Shaping a minibinder for a transposase IS200-like protein

A tyrosine on one of the target's helices lies in the middle of this binding site, with more aromatic side chains on nearby strands and a run of polar and charged residues along the helix. The target is a transposase IS200-like domain-containing protein from Ignavibacteria, and the sequence shown may be one domain of it. The binder is a helical minibinder of 68 residues. Every structure and binding effect described here is computed, not measured.

Target sequence: MEQIHKCKSIRLKEYDYSQAGWYYITICTKDKMCLFGRVVNGKTILNKIGTIVKKHWEEIPKHFCHVELDEYVVMPNHLHGIIIINNVGVQNFEPQQNKFQHIIPKSLGSIIRAFKSSVTQWCNKNELKYFRWQRNYYEHIIRSKKSLYNIRQYIINNPLKWELDDEYSES

Starting binder: MLSRAEMEAIVEEAARLLDQGRYSDVVRLLHSYSPDERERIAHVLFEMYADGEVSLDQIHRLKKILES

Predicted starting complex, target first:
Amino acid sequence: MEQIHKCKSIRLKEYDYSQAGWYYITICTKDKMCLFGRVVNGKTILNKIGTIVKKHWEEIPKHFCHVELDEYVVMPNHLHGIIIINNVGVQNFEPQQNKFQHIIPKSLGSIIRAFKSSVTQWCNKNELKYFRWQRNYYEHIIRSKKSLYNIRQYIINNPLKWELDDEYSES
Amino acid sequence: MLSRAEMEAIVEEAARLLDQGRYSDVVRLLHSYSPDERERIAHVLFEMYADGEVSLDQIHRLKKILES
């Protein structure tokens, strides 16, 4: 098996290789409206919109070859997920010739915008024009194994903690 | 505008009060900040959780209060 990433032999000058990494993402509905479903006994039960959000999230790597997904959860009014952006591989054959400046991998921001837009477009086509995302999204780069473990636990436990925290919101 | 260090101090104080069972004091502290400030504090809280400086139970309880 040959080297996939040859140091300094072929490097796309316009691509910022520092963008590779593991990113924690939060995307919320407008005004925190619970449009994706509900939580019952510590488990999410997704409605139709929530099921589409889950499907479109899972399909992100089908549209972006440098992207992999780690843990994620669709909550009633938001989504948490981990997106892995890989370096562009160095190959033993020529890259796409006349489009070097067009081979730049999509940024995280572009990937998230495409995802949000695809859900919105589906909702519009299906008579759900009231659906709105909150503008932008939250991102956090994951820089250590400890941080990754903690963030995965946060995501996994989100449904369980949704109900427990309601006790404190009423005081 | 709150600095990063000030927001960390707010999270630390909120966590300390929470550990002492002083829930109403946590609410009073955190709700003294504007919604925009609370959003920024919530991001710092998450980063402190990721770094192991607050527990899983603490981040869930404190985020709920910040967002309420």

That central tyrosine is Tyr154, and the binder meets it with Phe46 and Tyr49 from its third helix and Leu56, Ile59 and His60 from its fourth. Each variant makes one mutation in the reference, the best binder so far, which at first is the starting design.

Would the Tyr49 to Trp variant be expected to outcompete the reference for the target?

Result: No, it is predicted to lose. Tyr49 lies against target Asn150 and Tyr154 and hydrogen-bonds with Asn150, including to its backbone. With Trp, the model cannot place the binder reliably. The larger ring, lacking a hydroxyl, may not reproduce that fit.

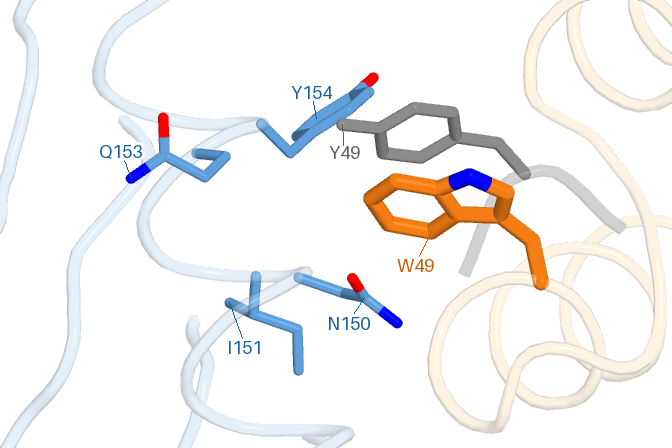
Tyr49 to Trp near Asn150 and Tyr154, with the old side chain gray, the new one orange and target residues blue. Dashes in these pictures mark polar contacts in a single prediction; some don't hold up in repeat predictions, and the text doesn't count them.

Does Glu47 to Tyr, in the third helix, weaken or strengthen predicted binding?

Result: It weakens it greatly. Glu47 hydrogen-bonds to target Tyr138 and rests against His140, whereas the variant has no dependable bound structure. A carboxylate is a good partner for a tyrosine hydroxyl, and a bulky ring is probably a poor substitute.

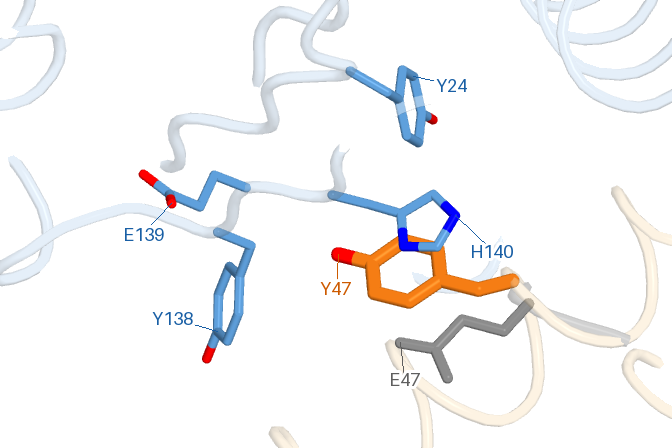
Glu47 to Tyr beside target Tyr24, Tyr138 and His140.

Is it fair to say that His60 to Phe outperforms the reference in modelled binding?

Result: Yes, by a wide margin. His60 touches target Tyr154, Asn158 and Lys161; Phe keeps these and adds Asn157. Binder Lys64 also trades its contact with target Asp165 for a hydrogen bond to the Leu164 backbone. A larger, nonpolar ring likely suits the tyrosine and the lysine's hydrocarbon stem. Phe60 is carried forward in the new reference.

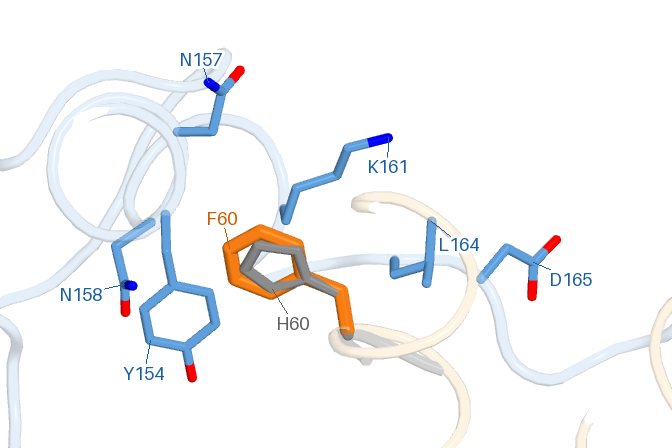
His60 to Phe among target Tyr154, Asn157, Asn158 and Lys161.

Would Asp57 to Leu, in the fourth helix, be expected to beat this reference?

Result: No, it is predicted to fall behind. Asp57 forms a salt bridge with target Lys161, which Leu only grazes, and binder Lys64 loses its new hydrogen bond. The lysine's charged tip seems to need an opposite charge.

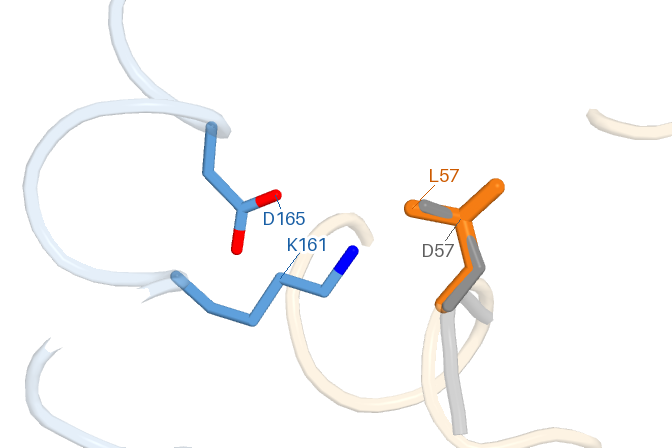
Asp57 to Leu near target Lys161 and Asp165.

What does Ala50 to Leu, in the third helix, do to computed binding?

Result: It weakens it. Ala50 sits against target Ile151 and hydrogen-bonds to Asn150 through its backbone. Leu keeps both interactions and reaches target His140, but binder Phe46 loses touch with that histidine. The longer side chain may be crowding its neighbor out.

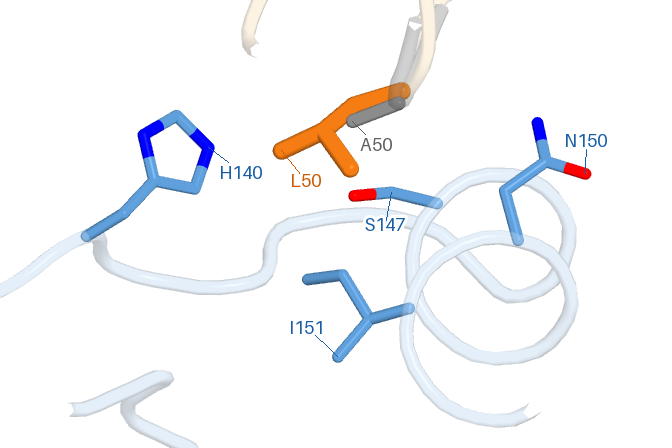
Ala50 to Leu beside target His140, Asn150 and Ile151.

Can we say that Leu56 to Val outperforms the reference in the prediction?

Result: No, it underperforms. Leu56 lies across target Tyr154 and Asn157, while Val just brushes Asn157. Valine is probably too short to span the gap, and it is also less comfortable in a helix.

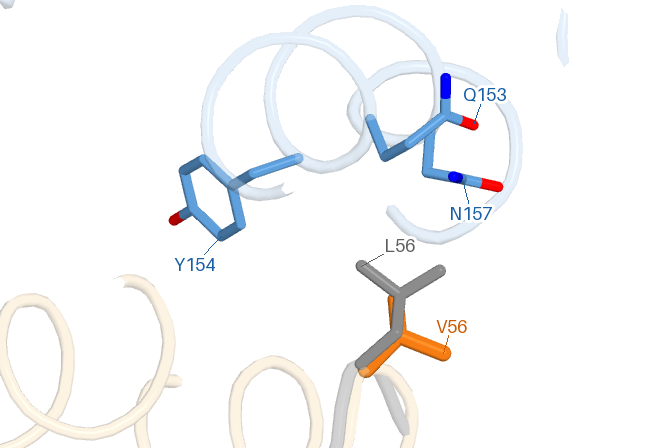
Leu56 to Val near target Gln153, Tyr154 and Asn157.

Would His43 to Val, in the third helix, be predicted to win out over the reference?

Result: No, it would plausibly lose. Both side chains touch target Tyr138, and binder Lys64 loses its hydrogen bond some way off. These contacts explain little, though a flat ring may meet the tyrosine better than a short branch does.

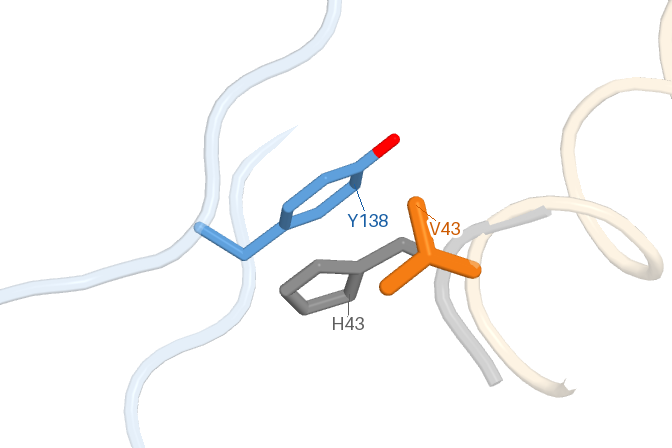
His43 to Val next to target Tyr138.

Does Ala50 to Val weaken or strengthen predicted binding?

Result: Neither; it holds about steady. Val keeps alanine's interactions and adds target Ser147. Elsewhere, binder Glu47 parts from target His140, Leu56 parts from Tyr154, and Lys64 loses its hydrogen bond. A compact branch appears to fit without net benefit, so Ala50 stays.

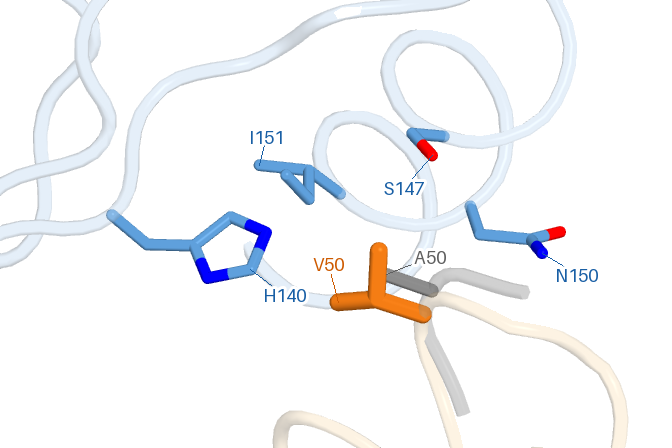
Ala50 to Val beside target Ser147, Asn150 and Ile151.

Is it fair to say that Ala50 to Tyr improves on the reference's modelled binding?

Result: No, it does far worse. Where alanine nestled against target Ile151, tyrosine leaves the binder's placement uncertain. With Val tolerated and Leu harmful, the trend suggests that space here is tight.

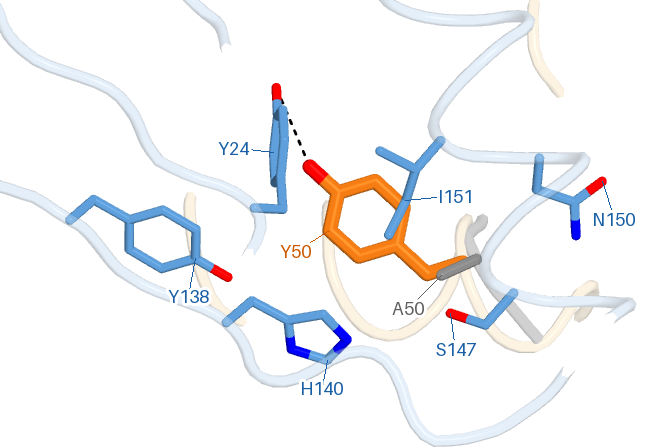
Ala50 to Tyr among target Tyr138, His140, Ser147 and Ile151.

Would the Phe60 to Val variant be expected to outcompete the reference?

Result: No, it is predicted to lose badly. Val keeps target Lys161 but gives up Tyr154, Asn157 and Asn158. Binder Leu56 picks up Lys161 and Lys64 picks up Asp165, but these apparently cannot replace the surface the ring covered.

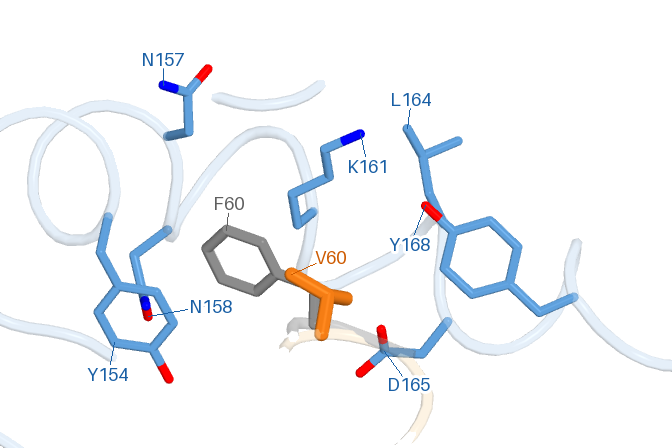
Phe60 to Val near target Tyr154, Asn157, Asn158 and Lys161.

How does Phe60 to Leu affect computed binding?

Result: It weakens it sharply. Leu retains target Tyr154, Asn157 and Lys161, missing only Asn158, while binder Lys64 comes to rest against Leu164. So modest a change in contacts hardly explains the drop. Taken with His and Val, it suggests that this spot needs a ring that is both broad and nonpolar.

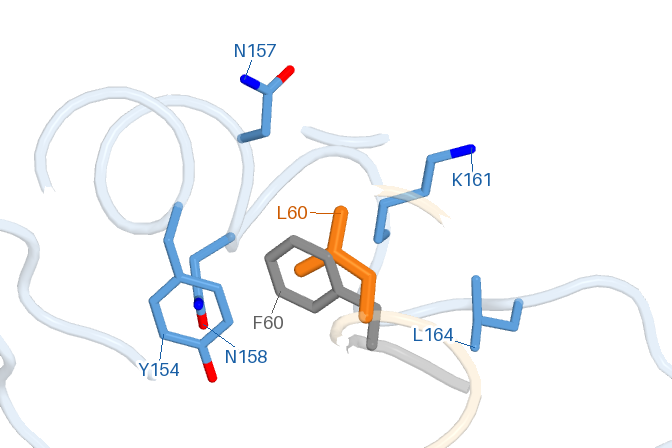
Phe60 to Leu near target Tyr154, Asn157, Asn158 and Lys161.

Can we say that Leu66 to Ala, late in the fourth helix, outperforms the reference in the prediction?

Result: Yes, it does. Neither side chain makes lasting contact with the target, and binder Leu56 even loses touch with target Tyr154, so the contacts do not explain the gain. An effect on the binder's own helix packing is possible. The reference now carries Phe60 and Ala66.

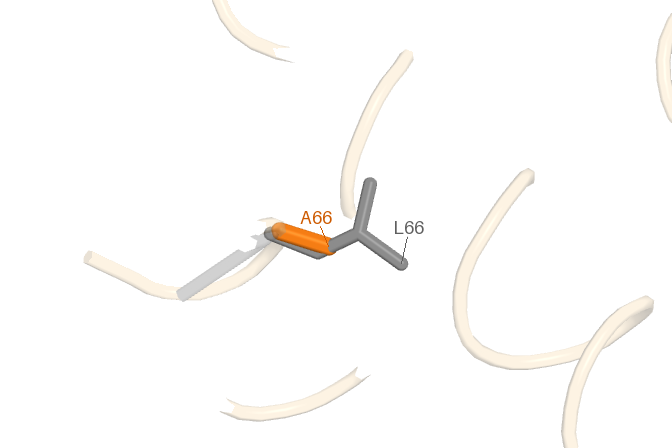
Leu66 to Ala, with no target residue close enough to be drawn.

Would Gly21 to His, in a binder loop, be expected to beat the reference?

Result: Plausibly not; the two are predicted to be evenly matched. Gly21 only skims target Ser171, and His finds no consistent partner. The position probably lies too far out to matter much.

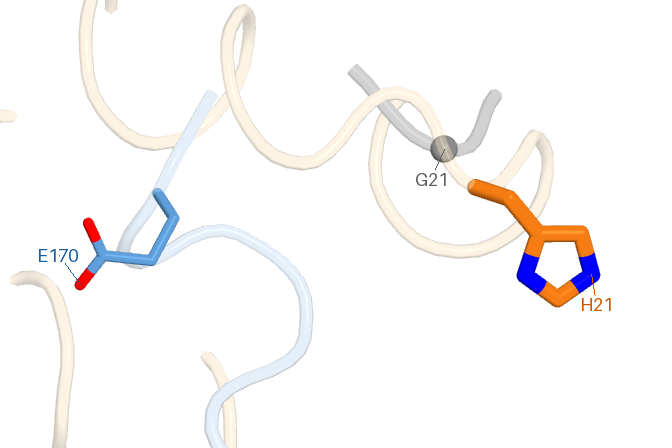
Gly21 to His near target Glu170.

Does Tyr49 to Arg weaken or strengthen predicted binding?

Result: It weakens it greatly. Tyrosine's fit against target Asn150 and Tyr154 gives way to a complex the model cannot settle. Since Trp also falls short, neither hydrogen-bond donors nor aromatic character seem sufficient; tyrosine's particular shape and hydroxyl probably count.

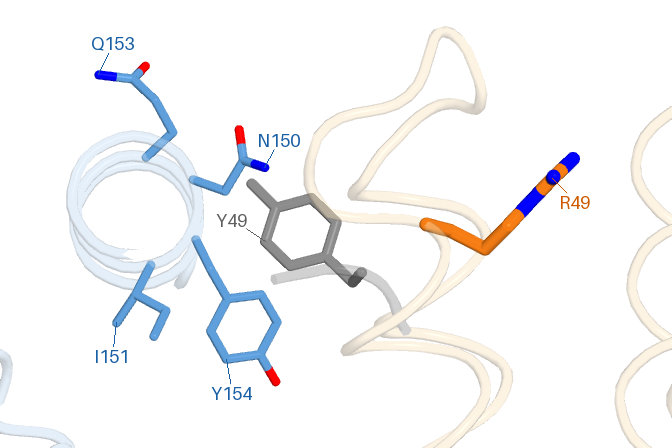
Tyr49 to Arg, overlaid on the reference pose, beside target Asn150 and Tyr154.

Is it fair to say that Ser24 to Asn, in the second helix, surpasses the reference in modelled binding?

Result: No, it is on par. Ser24 has only a glancing contact with target Ser171, and Asn holds none reliably. Exchanging small polar residues at the rim appears to change little, and Ser24 stays.

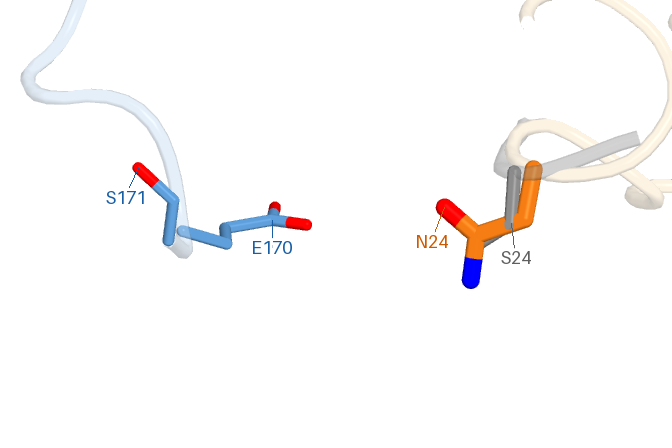
Ser24 to Asn near target Glu170 and Ser171.

Would the Phe46 to Leu variant be expected to outcompete the reference?

Result: No, it is predicted to lose heavily. Phe46 sits where the target's strands meet its helix, among Tyr24, Tyr138, His140, Ile151 and Tyr154. With Leu, no trustworthy binding arrangement emerges. A smaller side chain with no ring likely underfills this largely aromatic pocket.

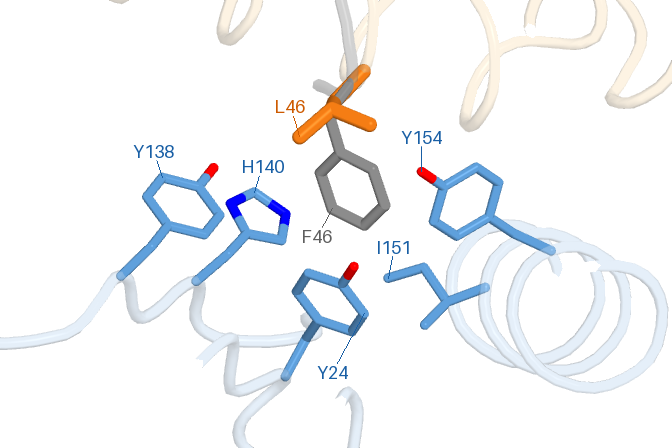
Phe46 to Leu, overlaid on the reference pose, among target Tyr24, Tyr138, His140, Ile151 and Tyr154.

What does Gly21 to Asp do to computed binding?

Result: It leaves it about the same. Glycine's faint contact with target Ser171 goes, and Asp makes no stable one. As with His, the side chain seems to lie outside the working interface, and Gly21 stays.

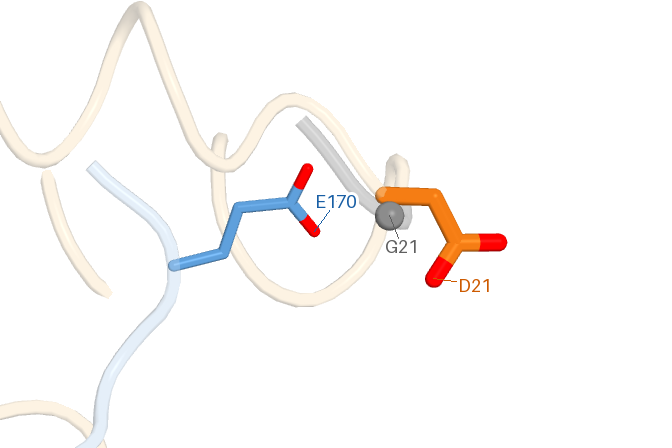
Gly21 to Asp near target Glu170.

The best design overall carries His60 to Phe and Leu66 to Ala. It is predicted to bind far better than the starting design, and its interface is modelled with confidence. At the edge, binder Tyr23 now touches target Glu170, and Glu67 forms a salt bridge with target Lys32.

Final binder: MLSRAEMEAIVEEAARLLDQGRYSDVVRLLHSYSPDERERIAHVLFEMYADGEVSLDQIFRLKKIAES

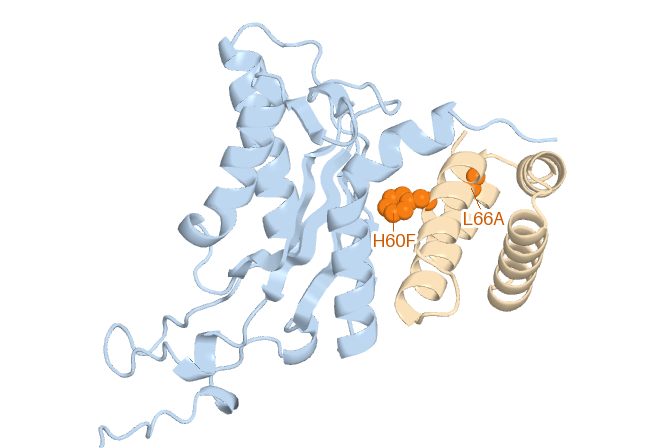
The final complex, with the target pale blue, the binder pale orange and the side chains that differ from the start as orange spheres.

For this target, the predictions favor aromatic side chains gathered around its Tyr154. On the binder, that means Phe46 in the pocket between strands and helix, Tyr49 against target Asn150, and Phe60 along the helix toward target Lys161. They also favor acidic partners, Glu47 for target Tyr138 and Asp57 for target Lys161, supported by His at binder position 43, the reach of Leu at 56 and a small residue, Ala or Val, at 50. Ala is preferred to Leu at 66 for reasons that remain unclear, while binder positions 21 and 24 tolerate the changes tried.

The predictions argue against replacing the binder's rings with aliphatic side chains, exchanging Tyr49 for Trp or Arg, giving up either acidic contact, and adding bulk at position 50.